Substitutions in a minibinder against a CesT family chaperone

The target was a CesT family type III secretion system chaperone from Oxalobacteraceae.

Target sequence: MSNLQYTKLIEDFCADCGMDPALLMDGGPIGIDGVNFSLVFNESVDPDLLFIYCVFGEIEAGKGLEVYRNLLKTNMYLYDGAGPVFTLCSLTGRVILARHCRLDQLGVKELSEILTTDTTQAKTWQAEYLTLVAQ

Starting binder sequence: MIRIRVRLEGSDEARELLLFAAEPQAQLALRRRRRRGETEPITLRFVRRDEDGGERDVIEVEVD

Modelled complex:
């Protein structure tokens, strides 16, 4: 059941944007305007959730303390009990925005909005280390 | 326990693209299995495919 929801979502998303679903299925990476994502579903891990990982990028040498501090502050404003959260890839040190979505509440429109919003934020961050902060 | 097996046809870039999701998912799986008292191994697969549908790069993660 939940694997069928995941499969249908990926097929419908790919049909909407003209992409081969085989390229995205099974955690295959997707690039949107130069920003890399991984959409991950594993029924054995959680049959109800799709995980979305977005690569924000590397931090310029010498700026780490300030940038990491601001990411932690941003996490406080983003977190509502479910995420998303900024974190670091333990292997590469790249900044990742990690979120999850319930498959029973996620259609193609909602997925596209998440990917578009996160792409825009990643590009803004890459350019100036700026994140959206609610005022 | 987490065991990671990597089969790559191509590039370090492709490996990095798969690994940034594979590790957190493996850690999540381990934590949830521990909390649930589950002992049967599970295998998570992360696959980058080419346009012909062939598996270009594969990361397999076994969690037990």
């Amino acid at each position: 059941m939940s694997n069928l929801q995941y499969t249908k979502l990926i097929e419908d998303f790919c049909a909407d944007c003209g992409m081969d679903p085989a390229l995205l299925m099974d955690g295959g990476p997707i690039g949107i305007d130069g920003v890399n994502f991984s959409l991950v579903f594993n029924e054995s891990v959680d049959p109800d959730l799709l995980f979305i990982y977005c690569v924000f990028g590397e931090i310029e040498a010498g700026k780490g303390l300030e940038v990491y501090r601001n990411l932690l502050k941003t996490n406080m404003y983003l977190y509502d009990g479910a995420g998303p959260v900024f974190t670091l890839c333990s292997l590469t040190g790249r900044v990742i925005l990690a979120r999850h979505c319930r498959l029973d509440q996620l259609g193609v429109k909602e997925l596209s909005e998440i990917l578009t919003t996160d792409t825009t934020q990643a590009k803004t961050w890459q350019a100036e280390y700026l994140t959206l902060v609610a005022q | 326990m987490i065991r990671i097996r990597v089969r790559l046809e191509g590039s370090d870039e492709a490996r990095e693209l798969l690994l940034f999701a594979a590790e957190p998912q493996a850690q999540l799986a381990l934590r949830r299995r521990r909390r649930r008292g589950e002992t049967e191994p599970i295998t998570l697969r992360f696959v980058r495919r080419d346009e012909d549908g062939g598996e270009r790069d594969v990361i397999e993660v076994e969690v037990d």

All structures and effects were computed rather than measured, with each effect drawn from a comparison of predicted interfaces.

1. F46→M left predicted affinity about where it was. On the binder's second strand, methionine lay against target V40 just as phenylalanine had, although binder F20 lost contact with target F37 and S38. Either hydrophobic side chain seemed able to cover the valine. The starting design remained the running best.

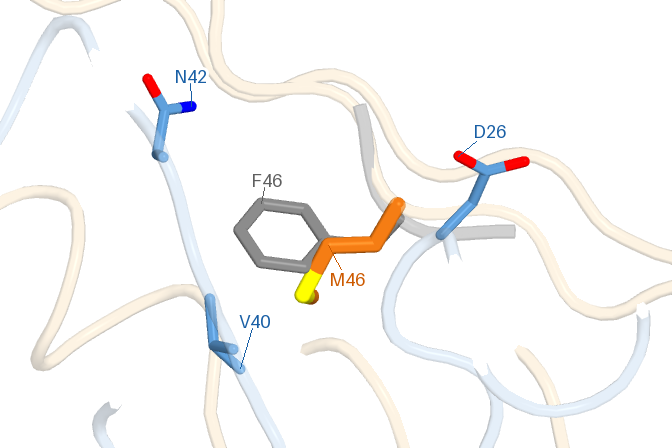
Binder F46→M with target D26, V40 and N42, showing the old side chain in gray, the new one in orange and target residues in blue. Each close-up shows one of several predicted models, with close polar atoms joined by dashes; the text goes by what most predictions agree on, which may be fewer bonds.

2. L44→Q was predicted to destabilize the complex and was dropped. The leucine, also on the second strand, had rested against target N42 and V45. The candidate could not be placed reliably on the target, perhaps because a polar amide is a poor partner for the nonpolar V45.

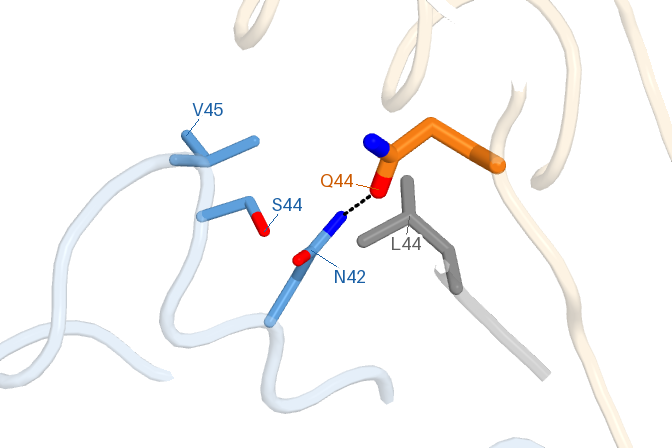
Binder L44→Q with target N42, S44 and V45.

3. With E16→D + A21→V, predicted affinity rose, and this candidate became the running best. In the binder's helix, D16 kept the contact with target T92 and the salt bridge to R94, while V21 reached target V40 as well as Y53. Target F37 and S38 exchanged binder F20 for L17, and F20 picked up target C89. Binder Q25 stopped packing against target Y53 but still hydrogen-bonded to it. Fuller hydrophobic coverage may have helped, though neither substitution was tested alone.

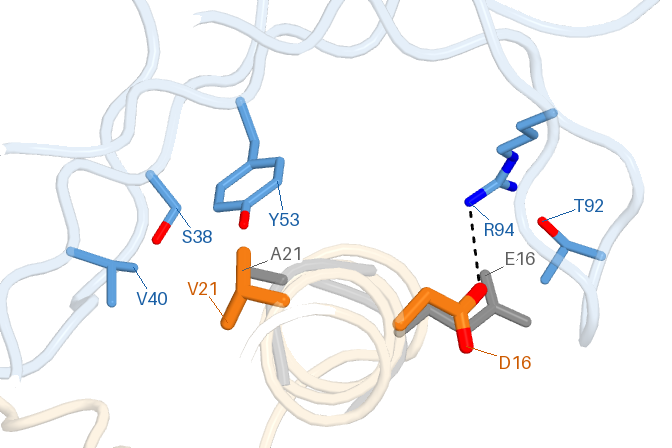
Binder E16→D + A21→V with target S38, V40, Y53, T92 and R94.

4. V47→A + R49→N was predicted to diminish binding and was not kept. On the second strand, A47 retained the backbone hydrogen bond to target D26 and added one to G28, but no longer packed against D26. N49 traded arginine's salt bridge to D26 and its packing against target A22 for a hydrogen bond to the A22 backbone. Binder E51 also met target L23. The losses around D26 probably outweighed these gains, but the blame could not be divided between the substitutions.

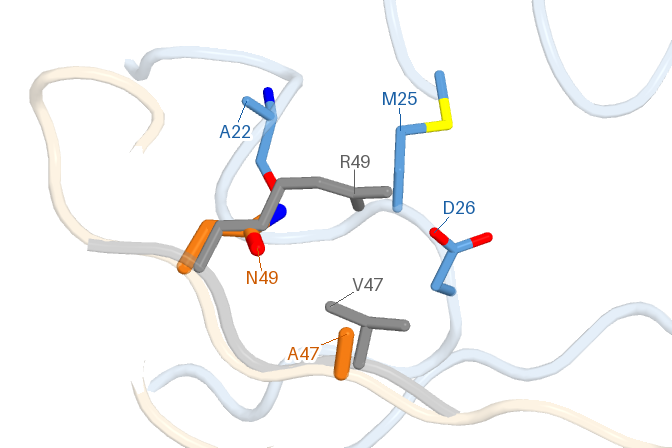
Binder V47→A + R49→N with target A22, M25 and D26.

5. Predicted affinity fell sharply with A29→V, so alanine stayed. This helix residue had only grazed target S44 and V45, and the valine candidate yielded no trustworthy bound structure. There may have been room beside that target loop for a methyl group but not for a branched side chain.

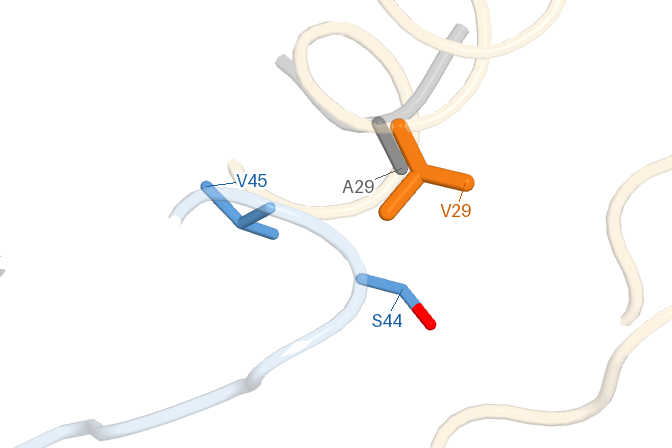
Binder A29→V with target S44 and V45.

6. E23→D + F46→M was predicted to destabilize the complex severely and was discarded. Binder E23, in the helix, had hydrogen-bonded to target S90, and F46 had covered target V40; the new contacts could not be modelled with confidence. Since F46→M had been tolerated in the starting design, suspicion fell on aspartate, which is shorter and less favorable in a helix, or on the combination.

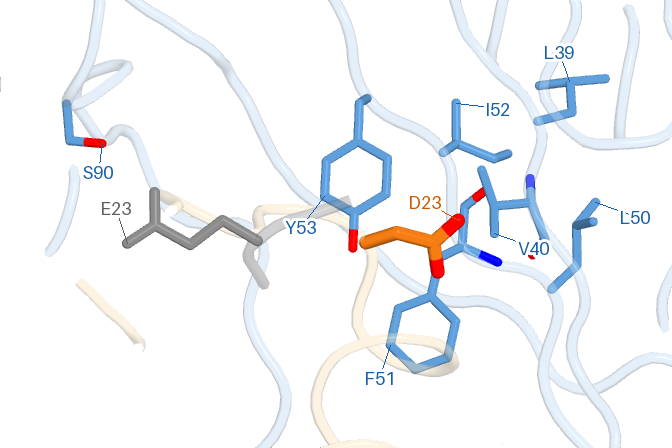
Binder E23→D, overlaid on the earlier design's pose, with target residues including V40, F51, Y53 and S90.

7. D57→L made no appreciable difference to predicted binding and was not carried forward. Neither residue at this third-strand position held a stable contact with the target, which probably explains the indifference to charge. Elsewhere, binder A29 settled against target S44, while binder L17 lost target N36 and F37.

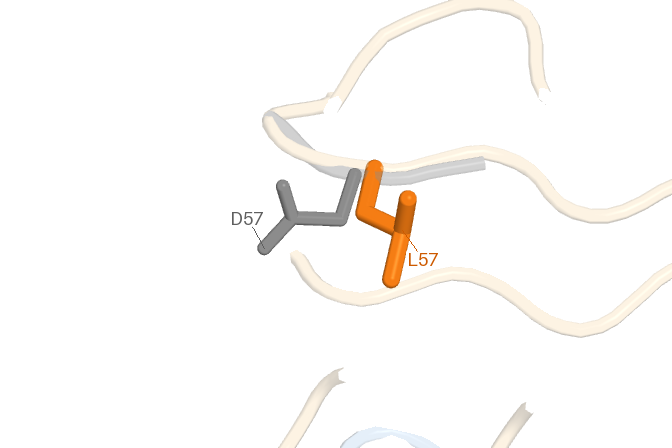
Binder D57→L, with no target residue near enough to be drawn.

8. R48→Y lowered predicted affinity, and arginine was retained. Both side chains lay against target P29 from the second strand, but in the candidate binder D16 lost its contact with target T92. Aromatic rings often pair well with proline, so the local contact did not explain the result; the flexible arginine may have fitted more easily.

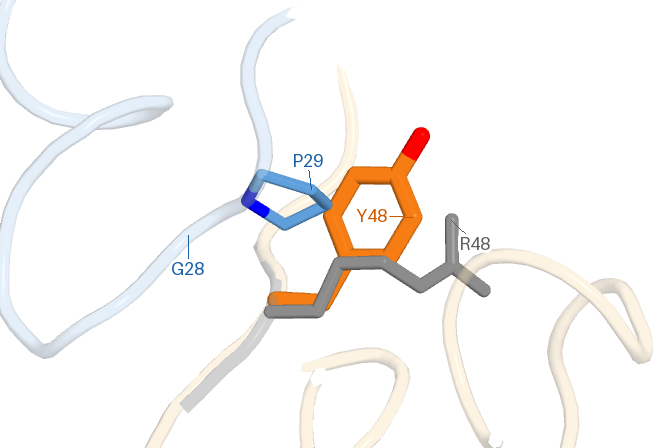
Binder R48→Y with target G28 and P29.

9. Q25→R was predicted to diminish binding greatly and was rejected. From the helix, glutamine had nestled among target V40, V45 and F51 while hydrogen-bonding to N42 and Y53. No dependable placement emerged with arginine. A longer, charged side chain probably could not fit this partly hydrophobic site or reproduce the amide's hydrogen bonds.

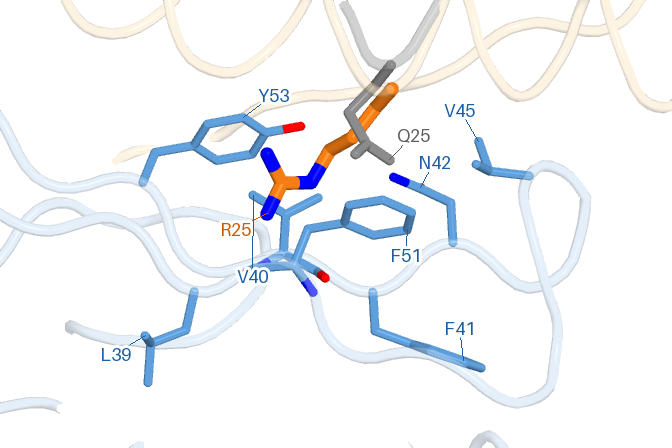
Binder Q25→R, overlaid on the earlier design's pose, with target residues including V40, N42, V45, F51 and Y53.

10. R32→I brought a steep fall in predicted affinity and was dropped. Farther along the helix, arginine had lain against target S44 and V45, whereas the isoleucine candidate's position on the target was uncertain. As with valine at binder position 29, branching close to the backbone may have been hard to accommodate beside this loop.

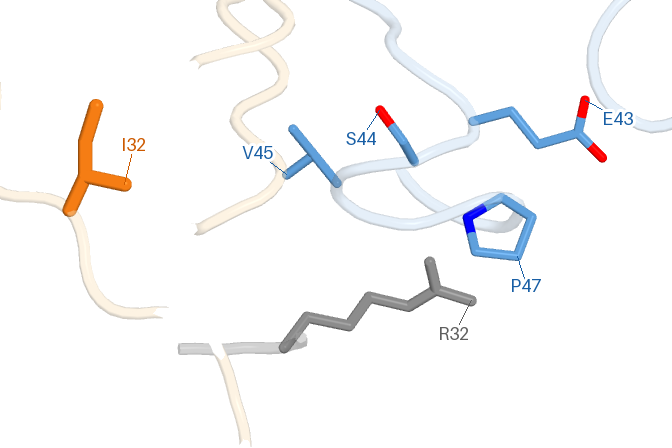
Binder R32→I, overlaid on the earlier design's pose, with target E43, S44, V45 and P47.

11. Predicted affinity held roughly steady with D16→N, and the running best kept aspartate. The neutral amide gave up the contact with target T92 and the salt bridge to R94, which it now only brushed. Binder Q25 regained packing against target Y53, while binder L17 lost target F37 and S38. The salt bridge thus appeared dispensable, or its loss was offset.

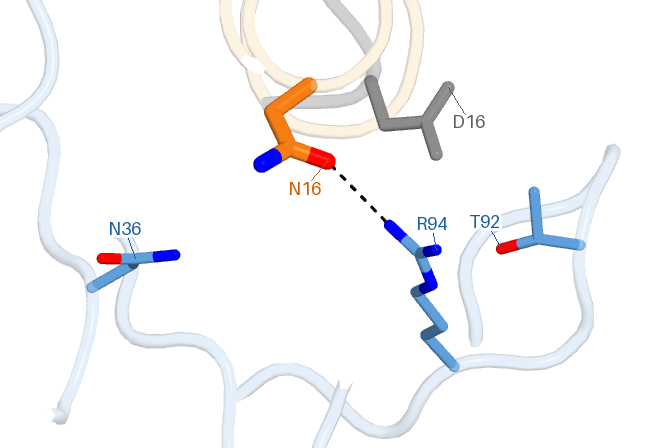
Binder D16→N with target N36, T92 and R94.

12. Q25→D + R49→W was predicted to destabilize the complex greatly, and neither substitution was kept. Binder Q25 had hydrogen-bonded to target N42 and Y53, and binder R49 had paired with target D26 and touched A22. The candidate gave no reliable bound arrangement. Placing a carboxylate among target V40, V45 and F51 could have been costly, as could removing the salt bridge, but the effects were not separated.

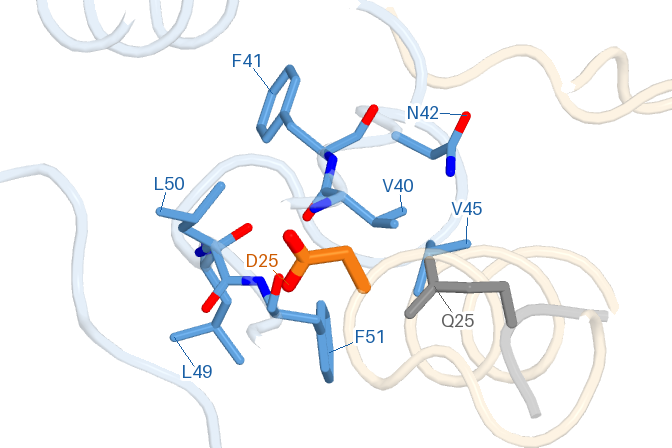
Binder Q25→D, overlaid on the earlier design's pose, with target residues including V40, N42, V45 and F51.

13. With V21→H, predicted affinity fell far below that of the running best, so valine stayed. It had fitted against V40 and Y53 on the target's strands, and no convincing complex was modelled with histidine. The larger, more polar ring was probably a poor match for a hydrophobic spot that had accepted alanine and valine.

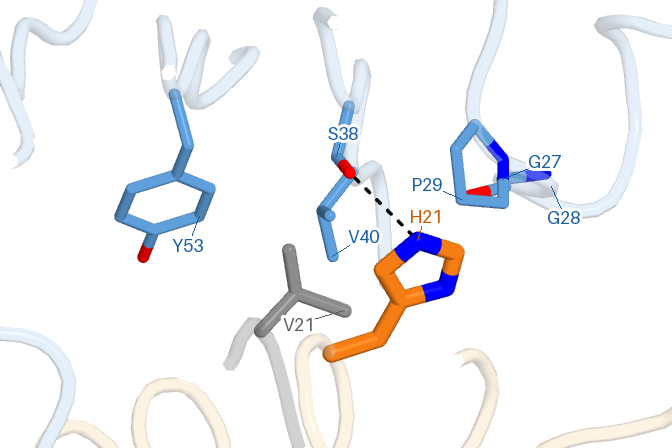
Binder V21→H with target residues including P29, S38, V40 and Y53.

14. R49→F was predicted to diminish binding and was set aside. Arginine's salt bridge to target D26 and packing against A22 gave way to glancing contacts with target A22 and L23. Binder V47 also stopped packing against D26. Together with the earlier candidates that replaced R49, this suggested that a positive charge suited the acidic site better than a neutral side chain.

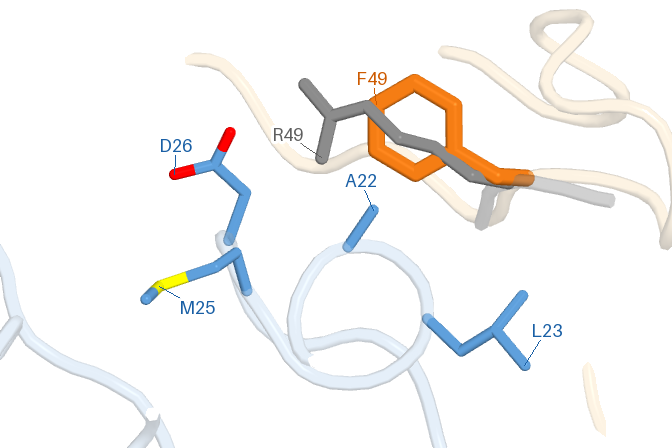
Binder R49→F with target A22, L23, M25 and D26.

15. A14→D left the predicted stability of the complex essentially unchanged and was not adopted. Early in the helix, aspartate touched target P29 as alanine had, and no other contact shifted. The position may have been exposed enough for the carboxylate to remain in water.

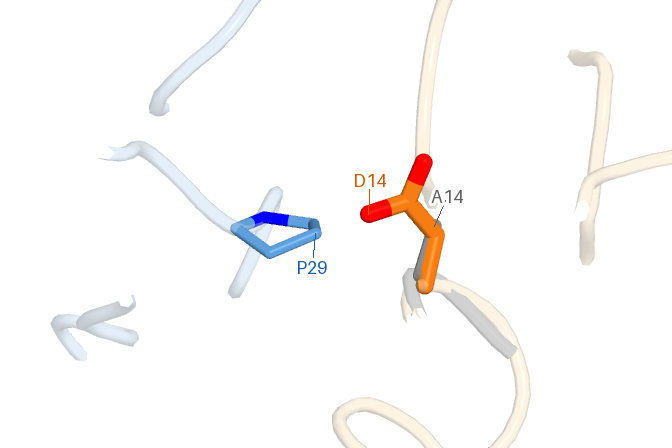
Binder A14→D with target P29.

16. I42→V was predicted to boost binding and joined the running best. On the second strand, isoleucine had only skimmed target S44, whereas valine packed against it. Trimming one carbon while keeping a branched, strand-favoring side chain may have let the binder sit more closely against the target loop.

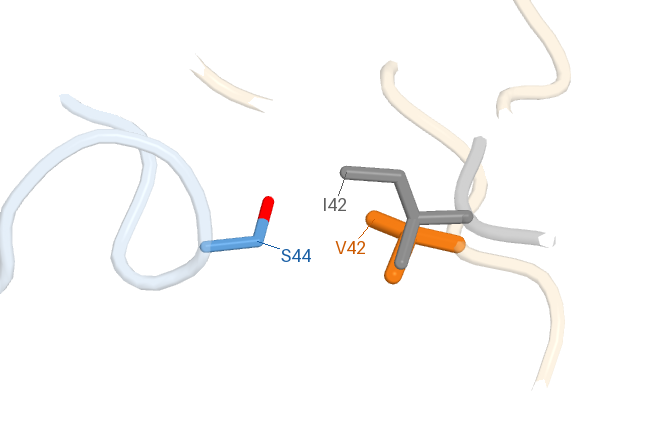
Binder I42→V with target S44.

17. P24→A raised predicted affinity and was carried forward. In the running best, this mid-helix proline had made no lasting target contact, but alanine rested against target Y53. Binder F20 also gained target T87, while binder R49 lost its packing against target A22. Proline lacks the backbone NH needed for helical hydrogen bonding, so alanine may have allowed a more regular helix to meet the target's strands.

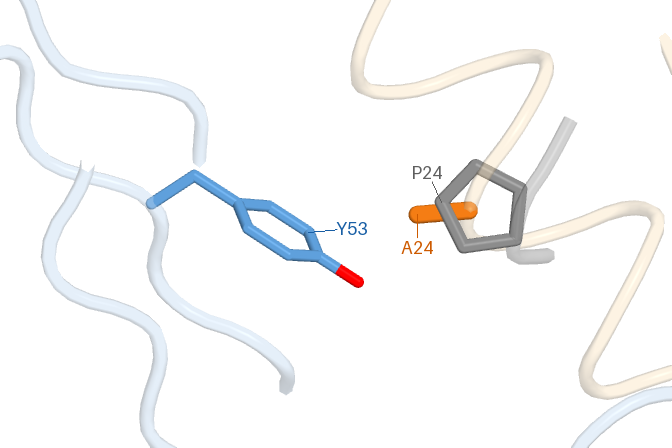
Binder P24→A with target Y53.

18. E9→R was predicted to stabilize the complex, making this candidate the running best. Neither side chain at this binder loop position engaged the target consistently, so the contacts offered no explanation. A longer-range electrostatic benefit was possible, given the target's net negative charge.

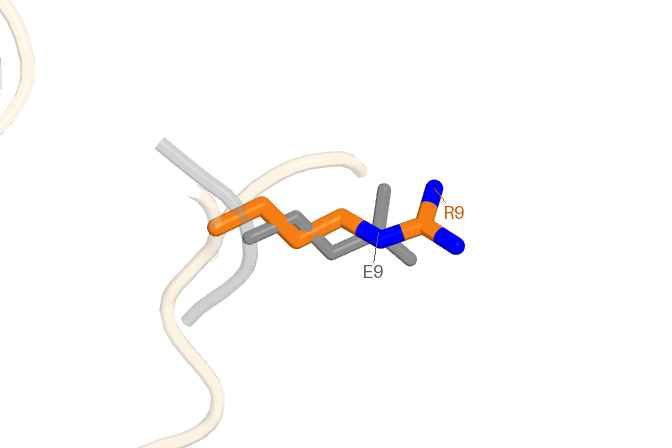
Binder E9→R, with no target residue near enough to be drawn.

19. E23→F + D50→E had little effect on predicted affinity, and the running best stood. Binder E23 by then made only marginal contact with target S90, and phenylalanine found no steady partner. At binder loop position 50, either acid just brushed target L23. Both positions seemed peripheral in this background, which cast doubt on a lost S90 hydrogen bond as the whole explanation for candidate 6.

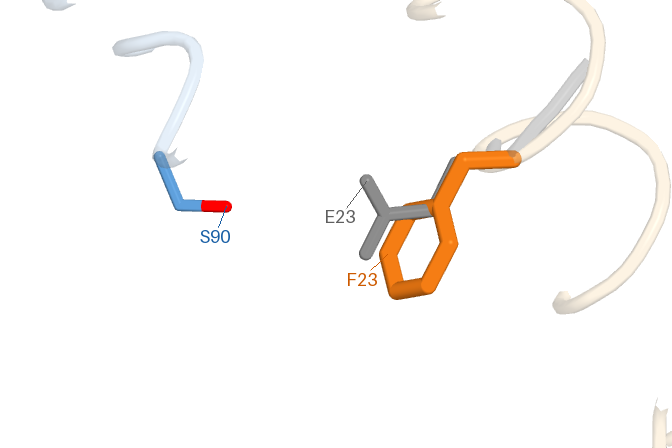
Binder E23→F with target S90.

The best design overall was candidate 18, which carried E9→R + E16→D + A21→V + P24→A + I42→V. Its predicted affinity was far above that of the starting design, and its interface was modelled with confidence.

Final binder sequence: MIRIRVRLRGSDEARDLLLFVAEAQAQLALRRRRRRGETEPVTLRFVRRDEDGGERDVIEVEVD

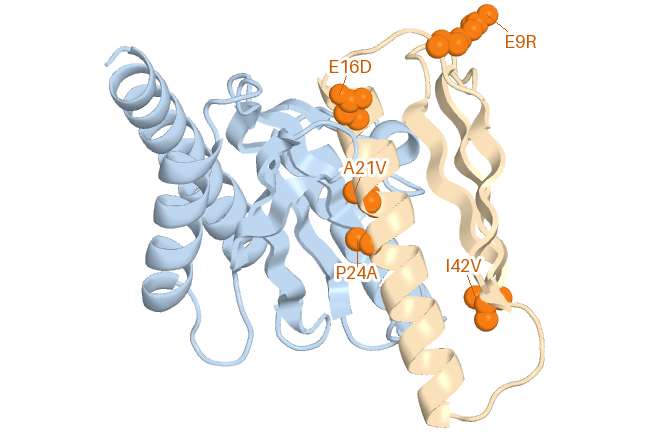
The whole final complex, with the target in pale blue, the binder in pale orange and side chains that differ from the start as orange spheres.

Against this target, the predictions favored a helix presenting a hydrophobic face to the target's strands. Binder L17 covered target N36, F37, S38 and V55; binder F20 met target Y53, T87, C89 and I96; and binder L28 met target V45 and F51. These positions were never varied, nor was binder E13, which formed a salt bridge to target R94. Among the tested helix positions, the favored residues were small and nonpolar near target Y53, with valine at 21 and alanine rather than proline at 24, alongside a glutamine at 25 hydrogen-bonding to target N42 and Y53.

Around the target loop from N42 to V45, the predictions favored a small alanine at binder position 29, a flexible arginine at 32, a compact valine at 42 and a nonpolar leucine at 44. Farther along the second strand, they favored binder V47 and a positive R49 against target D26, with binder R48 over target P29. Arginine was also preferred at binder position 9, away from direct contact, while charge mattered little at 14, 16 and 57. The changes to avoid, according to the predictions, were branching near the backbone at binder positions 29 and 32, a bulky polar ring at 21, a charge at 25, a polar amide at 44, and aromatic replacements for the arginines at 48 and 49.